The target is hemopexin from Pseudomonas, possibly a single domain of the protein, and the binder is a helical minibinder of 77 residues.

Target sequence: MPTLKNFVTVDWRSGADAIHFFFKDTNQYSRFNTGDNEVPKGYPREITIDRWDSFHSFAKKLRFGFTTTDMPGEITGFDSDVSWLFFYEDDMPAVCKYDQDADKVSYTKFVKDTVWAPLLPYFDRIVAGTWLDLIGKSFVFKFIMSDGNHFIFDYKKSLLNYPAISPTSWNGLERFNNRVITGVQKDRTFADNYFYIFLTDSQYLIYNLQLNSVQSGPHAVNDVNWPGLLRD

Starting binder sequence: MTEEEQVAFLERLAEAFDNGDFDESIRLMREFAEQDKAAFRRYALNIEVFISIAEASGLFTDEQMEEIRAEYERLLQ

This is the structural model for those sequences.
């Protein structure tokens, strides 16, 4: 059974929406099909070059990731769904830009050489991140940090506000600060904008991004809530 | 307010903050809250993000930012 202690979740938007679970201890992954509400038979699978291209060799180092669509200056094709997969390479922050539509790596670079360079002072403390699709401000990003601090990054302006003193924090997460393992945006439709936050002790929260509050939880990570995820 | 009017207010407010327009930023927050306090509260995250980025931009004086935050908090009540 995959351990629910050392894993990273990243959303997938090309084709049918999914959540990938990267299990770092076993170098395996599972795909949770959100439309079917299940991990299909045949998972977990080994992370190999056949599926993850050159990213396969960095997957055990993955720290956090998220998906963008049509990010200005980072377009890779007609409909640019991109996974941003962050890790350390030789003690330096690195990022893999994964083209979901082509199903291959676009590039892997040190963060300092990318549009994500403003994240560098905070990189060691980032646990999870999400794209905020806000009316009036496209391509703003919000991050959960291990020390209970937070920040907002505006990609288009290359501006970051840290530490925010205002309630742009993750309201309601205060009592969970030391328990967050990973997080992922489940759906990005207008009606469904929830961020799933996985906690220690096999639990998770559903966080409402629009209301900036905990929608519900903690819930158990089990076969009822995540069918097929706990398969050996 | 209709959803179209709410969107229009948010876009105008974001533009005012992005342009460093202090008077317009205050005016639009007040107008939004007066017309539809429930919608103003619903979009609190949007407005707080606009204010946060405005602060980082350096387009407003420290005094102007203090006034913006104070007025936002007052209107949110």
């Amino acid at each position: 059974m995959p351990t629910l202690k050392n894993f990273v979740t990243v959303d997938w938007r090309s084709g049918a929406d999914a959540i990938h679970f990267f299990f770092k201890d076993t170098n395996q992954y599972s795909r949770f099909n959100t439309g079917d509400n299940e991990v299909p038979k045949g998972y977990p699978r080994e992370i190999t070059i056949d599926r993850w291209d050159s990213f396969h060799s960095f997957a055990k180092k993955l720290r956090f990731g998220f998906t963008t669509t049509d990010m200005p200056g980072e377009i890779t094709g007609f409909d640019s769904d991109v996974s941003w997969l962050f890790f350390y390479e030789d003690d330096m922050p690195a990022v893999c830009k994964y083209d979901q539509d082509a199903d291959k790596v676009s590039y892997t670079k040190f963060v300092k050489d990318t549009v994500w360079a403003p994240l560098l002072p905070y990189f060691d403390r980032i646990v999870a991140g999400t794209w905020l699709d806000l009316i009036g401000k496209s391509f703003v990003f919000k991050f959960i940090m291990s020390d209970g601090n937070h920040f907002i990054f505006d990609y288009k302006k290359s501006l970051l506000n840290y530490p925010a003193i205002s309630p742009t924090s993750w309201n309601g997460l205060e009592r969970f600060n030391n328990r967050v393992i990973t997080g992922v945006q489940k759906d990005r439709t207008f009606a469904d904008n929830y961020f799933y936050i996985f906690l220690t002790d096999s639990q998770y929260l559903i966080y409402n991004l629009q209301l900036n509050s905990v929608q519900s939880g903690p819930h158990a990570v089990n076969d009822v809530n995540w069918p097929g995820l706990l398969r050996d | 307010m209709t959803e179209e009017e709410q969107v229009a207010f948010l876009e105008r407010l974001a533009e005012a903050f992005d342009n460093g327009d202090f008077d317009e930023s205050i005016r639009l927050m007040r107008e939004f809250a007066e017309q539809d306090k429930a919608a103003f509260r619903r979009y609190a995250l949007n407005i707080e993000v606009f204010i946060s980025i405005a602060e980082a931009s350096g387009l407003f004086t420290d005094e102007q930012m203090e006034e913006i935050r104070a007025e936002y908090e007052r209107l949110l009540q």

The site combines a target loop carrying L134, I135, G136 and K137, strand residues including V140, I152, D154 and N161, and helical residues K157 and L209 to L211. It offers hydrophobic surface, exposed backbone and a cluster of charges, which the binder meets with helices 1 and 3. Below, residues numbered above 100 belong to the target and the rest to the binder.

All structures and binding effects here come from evaluating computer models of the complex, not from measurement. Each variant is compared with the parent sequence, meaning the best design at that point.

## Variant 1: V7->K/D18->E

In helix 1, V7 rests against target I135, while D18 forms a salt bridge with K137 and touches K157. With both mutated, predicted binding is greatly reduced. K7 still meets I135, and E18 keeps the salt bridge but loses K157. A charge beside the hydrophobic I135 may be costly, as may the longer acid, and the pair does not separate these effects.

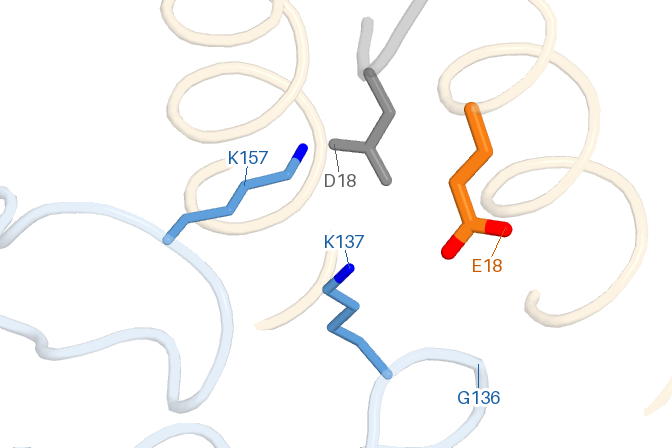
D18->E beside target G136, K137 and K157, with the old side chain in gray, the new one in orange and target residues in blue, as in all close-ups. Here and below, any dashes link polar atoms that lie close in one sampled model; the text counts only contacts that most of the models share.

## Variant 2: R42->E/E55->K

Both charge reversals lie in helix 3, where R42 grazes target Q210 and L211 and E55 hydrogen-bonds to N161. The variant ranks lower. E42 makes a backbone hydrogen bond to Q210, but K55 finds no lasting partner. Losing the bond to N161 is a plausible cause, since lysine cannot accept a hydrogen bond as glutamate does.

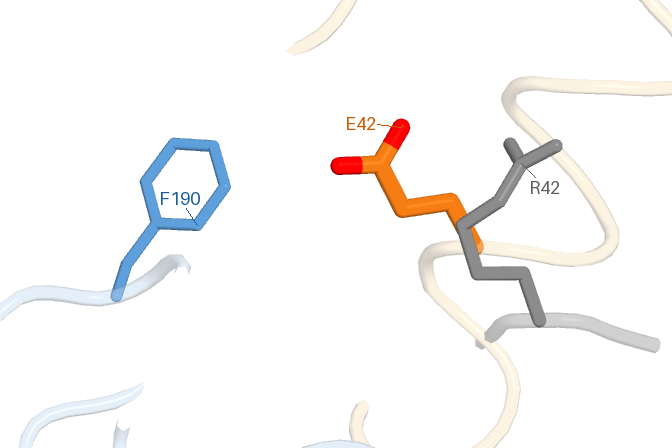
R42->E near target F190.

## Variant 3: F50->E/I53->E

In helix 3, F50 lies against target G136 and K137, and I53 against K137 and D154. Two glutamates here are computed to be highly unfavorable. Both form salt bridges with K137, and E53 also pairs with K157, but it sits close to the like charge of D154. Helix 1 loses contacts at L10, A14 and D18. The new ion pairs apparently cannot repay the lost hydrophobic packing and the repulsion.

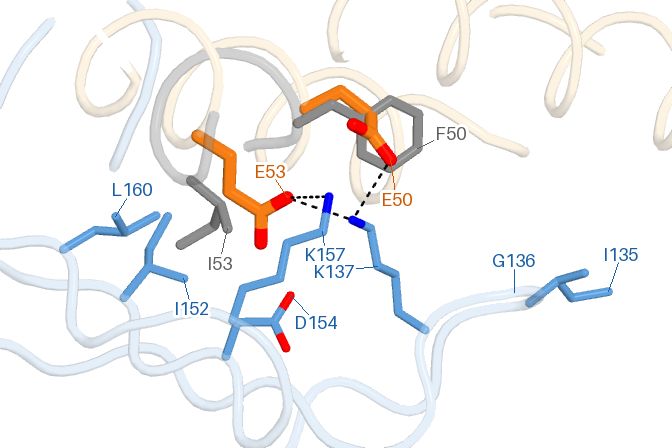
F50->E and I53->E among target K137, I152, D154 and K157.

## Variant 4: L45->K/F50->M

L45, in helix 3, sits between target L134 and L209, and F50 covers G136 and K137. This variant ranks far lower, and the modelling cannot place it reliably on the target. A lysine between two leucines would bury a charge, which is a likely problem, although removing the ring at position 50 could also contribute.

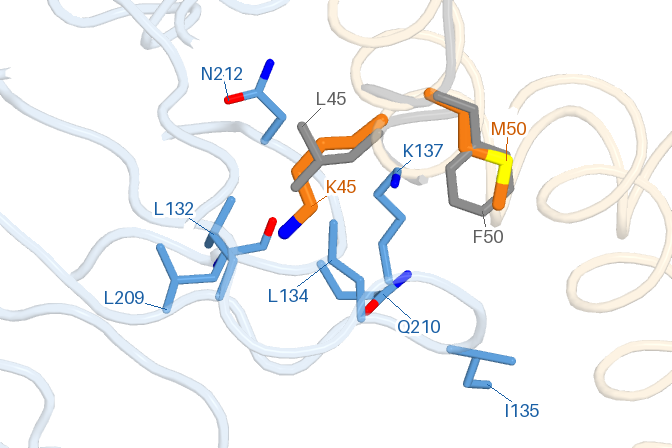
L45->K and F50->M overlaid on the parent's pose, with target L134, K137 and L209.

## Variant 5: E11->K

E11, in helix 1, only brushes target I135 and G136. With lysine in its place, predicted affinity is lower. K11 touches the same residues just as lightly, so the contacts do not explain the result. An added positive charge near target K137 is one possibility.

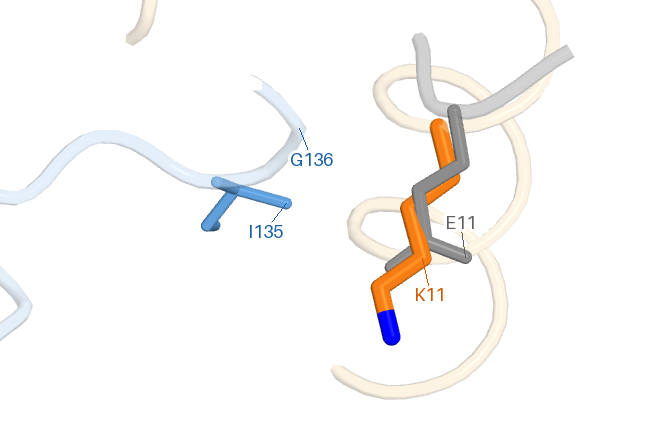
E11->K beside target I135 and G136.

## Variant 6: F50->L/I53->L

These mutations keep both positions hydrophobic, at the spots where F50 meets target G136 and K137 and I53 meets K137 and D154. Predicted binding is sharply reduced. L50 retains only K137, while L53 keeps both partners. Nearby, V49 loses V140, D18 loses K157, and E55 loses its bond to N161. Side-chain shape seems to matter at one or both positions, beyond hydrophobicity alone.

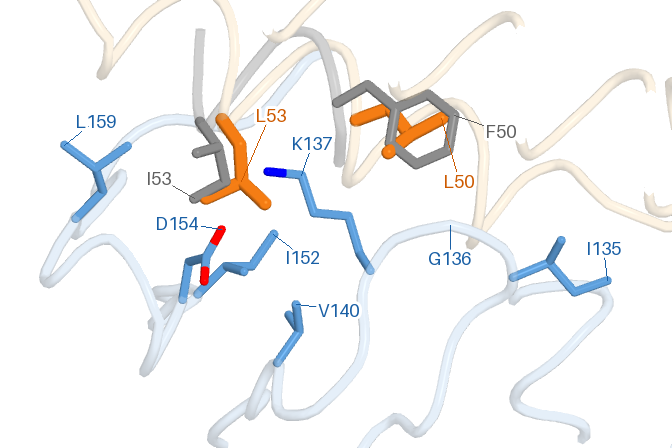
F50->L and I53->L with target G136, K137, V140 and D154.

## Variant 7: V7->I/I53->Y

Larger side chains replace V7, which contacts target I135, and I53, which contacts K137 and D154. The combination is predicted to be severely damaging, and no trustworthy binding arrangement emerges. Tyrosine is much the bigger change and may not fit at position 53, though an effect of I7 cannot be excluded.

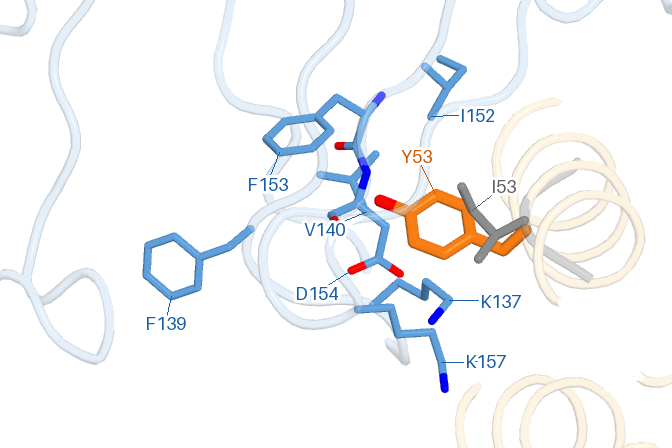
I53->Y overlaid on the parent's pose, with target K137, I152, D154 and K157.

## Variant 8: A14->N

A14 faces target G136 from helix 1. With asparagine there, predicted binding is improved, and this becomes the parent sequence. N14 lies against G136 and K137, hydrogen-bonding to the backbone of the first and also to the second. Glycine leaves the loop backbone accessible, so a short amide can probably use polar groups that alanine cannot. Meanwhile I53 gains contact with K157, and F50 loses G136.

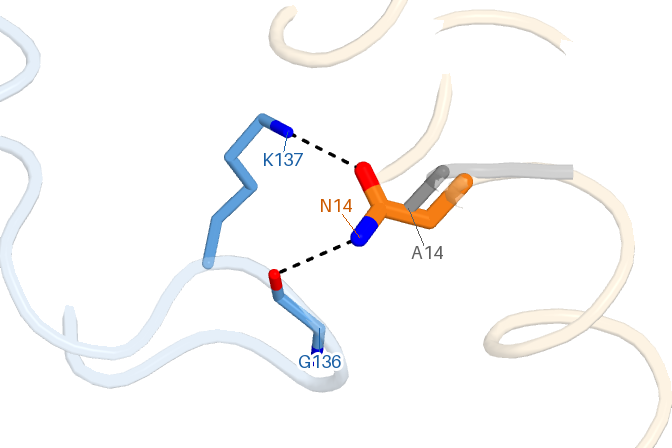
A14->N beside target G136 and K137.

## Variant 9: A44->V/A56->V

In the new parent, these helix 3 alanines make only glancing contact, A44 with target Q210 and A56 with L159, L160 and N161. Predicted binding is essentially unchanged by the two valines, and the parent is kept. V56 settles against its neighbors, V44 remains marginal, and I53 loses I152. Added contact at the rim may be offset by that loss.

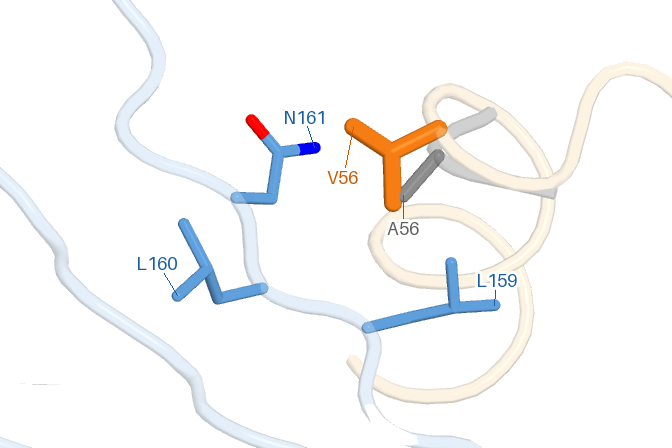
A56->V beside target L159, L160 and N161.

## Variant 10: F50->Y/E73->L

F50 now leans on target K137, while E73, in helix 4, has no persistent contact. The pair is predicted to be advantageous, and both mutations are carried forward. Y50 keeps K137 and hydrogen-bonds to the backbone of I135. N46 gives up its own bond to that backbone and bonds to Q210. L73 reaches P167 and T168. The gain could come from adding a hydroxyl while preserving the ring, from the new leucine contact, or from both.

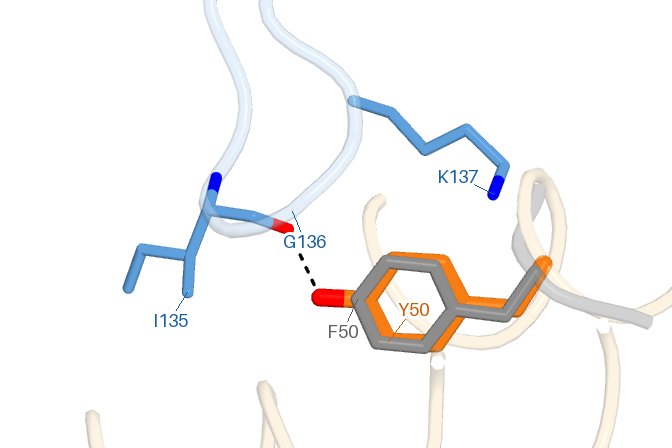
F50->Y beside target I135, G136 and K137.

## Variant 11: R41->E/R42->E

In helix 3, R41 skims target Q210 and L211, while R42 touches F190 and bonds to Q210 through its backbone. Reversing both charges is predicted to be tolerated, with no gain, so the parent stays. E41 remains peripheral, and E42 keeps the backbone bond and contacts L211. Charge appears to matter little at this edge. That points toward E55->K as the problem in variant 2, although the parent has since changed.

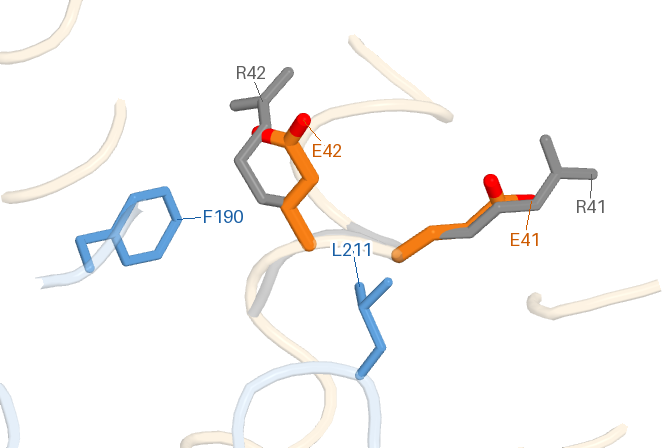
R41->E and R42->E near target F190 and L211.

## Variant 12: L10->G/Y50->I

L10, in helix 1, rests on target I135, and Y50 bonds to that residue's backbone while lying along K137. Predicted affinity is much lower after the double mutation. Neither G10 nor I50 maintains contact with the target, and N14 loses its hydrogen bonds to G136 and K137. The grip on the whole loop seems to loosen, and glycine may also destabilize helix 1.

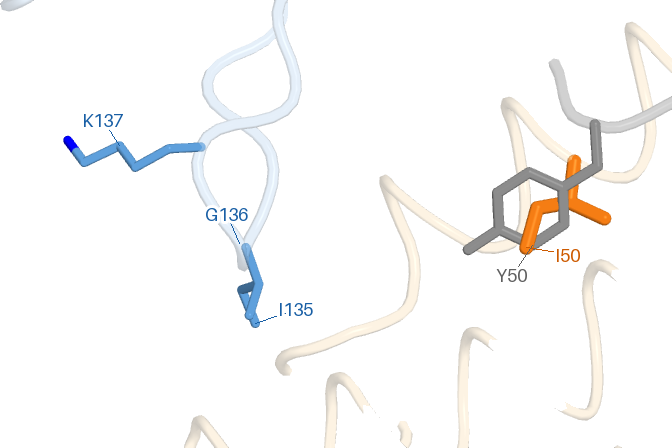
Y50->I beside target I135, G136 and K137.

## Variant 13: E48->D

E48, in helix 3, lies against target T168. The shorter acid ranks about level with the parent and is not adopted. D48 hydrogen-bonds to S166 and T168, but S52 loses its bond to N161 and D18 loses contact with K157. These gains and losses may roughly cancel.

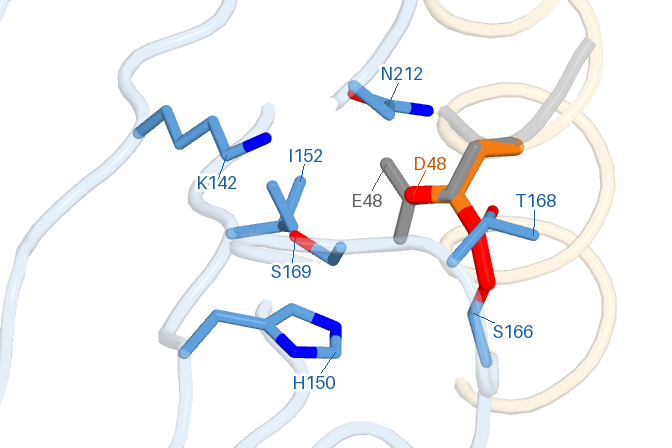
E48->D near target K142, S166, T168 and S169.

## Variant 14: I53->W

I53 now nestles among target K137, I152, D154, K157 and L159. Tryptophan here is computed to be strongly unfavorable. W53 gains a hydrogen bond to D154 but loses I152 and L159, while N14 and D18 lose packing contacts with the target. This single mutation suggests that the recess suits the compact, branched shape of isoleucine. That reading also fits the paired variants carrying glutamate, leucine or tyrosine here.

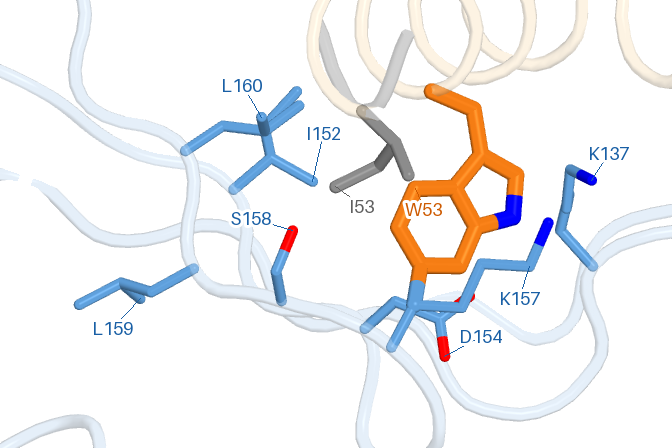
I53->W among target K137, I152, D154, K157 and L159.

## Variant 15: Y43->N/N46->H

In helix 3, Y43 contacts target I135 and F190, while N46 touches L134 and hydrogen-bonds to Q210. The variant ranks higher and becomes the parent sequence. H46 lies against both L134 and I135 and bonds to the I135 backbone. N43 makes little contact, E3 now meets F190, and R42 shifts from F190 to L211. Histidine may suit this loop by combining a flat ring with a hydrogen-bonding group, and the smaller residue 43 may give it room. Neither mutation is tested alone.

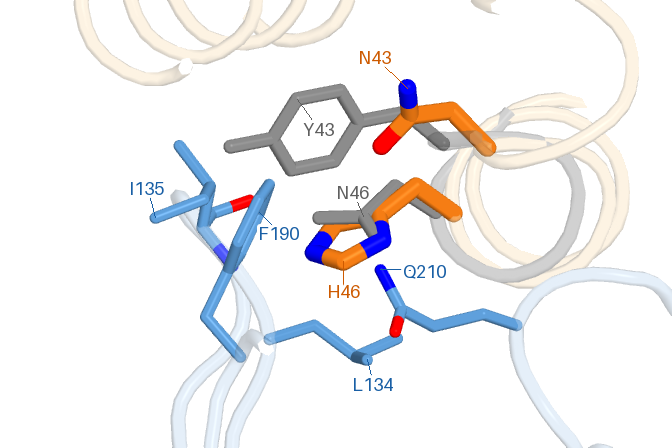
Y43->N and N46->H with target L134, I135, F190 and Q210.

## Variant 16: D18->S

D18 now forms salt bridges with both target K137 and K157. With serine, predicted binding is reduced. S18 manages only a hydrogen bond to K137, and I53 loses I152 and L159. A new salt bridge between E48 and K142 does not make up the difference. A negative charge between the two lysines is probably more useful than a neutral hydroxyl.

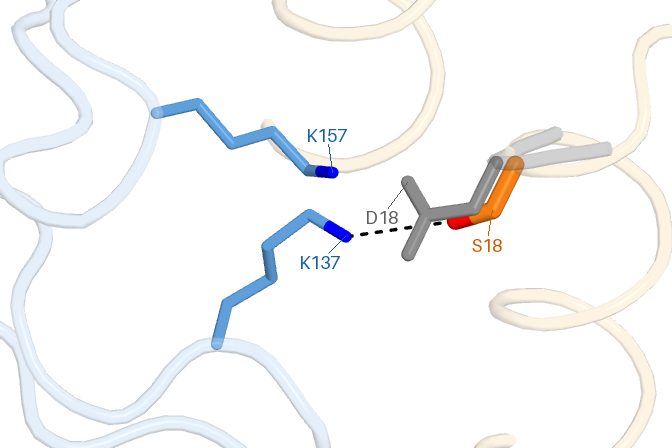
D18->S beside target K137 and K157.

## Variant 17: R42->M

R42 lies against target L211. Methionine leaves predicted affinity about the same, and the parent is retained. M42 keeps that contact, and E48 picks up a salt bridge with K142. As with glutamate in variant 11, the aliphatic part of the side chain seems sufficient here, whatever its charge.

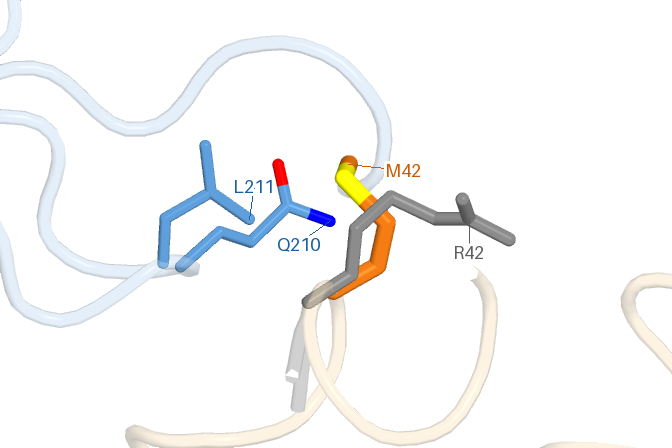
R42->M beside target Q210 and L211.

## Variant 18: D18->S/L73->F

D18 pairs with target K137 and K157, while L73 by now only grazes P167 and T168. Together the mutations are computed to be unfavorable. S18 again trades the salt bridges for a hydrogen bond to K137, and F73 contacts T168. I53 loses L159, and E55 loses its bond to N161. Since D18->S alone also ranks lower, it probably accounts for the result, with no evident rescue by phenylalanine.

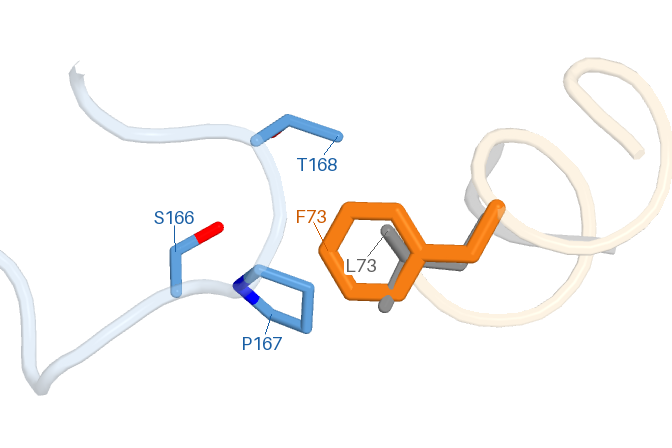
L73->F near target S166, P167 and T168.

## The best design

Variant 15 is the best overall, carrying A14->N/Y43->N/N46->H/F50->Y/E73->L. It ranks far higher than the starting design, and its interface is predicted with confidence.

Final binder sequence: MTEEEQVAFLERLNEAFDNGDFDESIRLMREFAEQDKAAFRRNALHIEVYISIAEASGLFTDEQMEEIRAEYLRLLQ

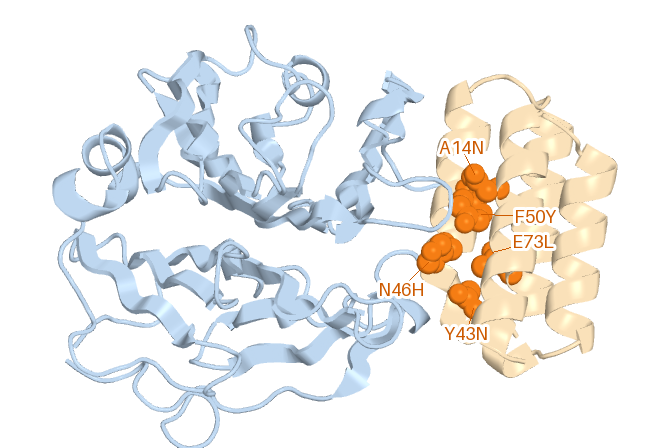
The final complex, with the target in pale blue, the binder in pale orange and side chains that differ from the start as orange spheres.

## What the target wants

The predictions favor a binder that holds the target loop from L134 to K137 with both nonpolar contact and backbone hydrogen bonds. Binder V7 and L10 cover I135, while L45 and V49 cover the hydrophobic surface around L132, L134, V140 and L209. A short amide at position 14 bonds to the G136 backbone, and polar rings at 46 and 50, histidine and tyrosine, bond to that of I135. Of these, only N14 has its benefit isolated.

Beside the loop, the models prefer isoleucine at 53 against I152 and L159, and aspartate at 18 between K137 and K157. A hydrogen-bond acceptor at 55, facing N161, also looks worth keeping. Positions 41, 42, 44, 48 and 56 accept the substitutions tried without predicted gain, apart from R42->E when paired with E55->K.

The predictions argue against a large ring at 53, a neutral serine at 18 and lysine at 11. Paired mutations also caution against charges at 7, 45, 50 or 53, removing the ring at 50, and glycine at 10. At this site, a new salt bridge or hydrogen bond brings no predicted gain when it comes at the expense of the central packing.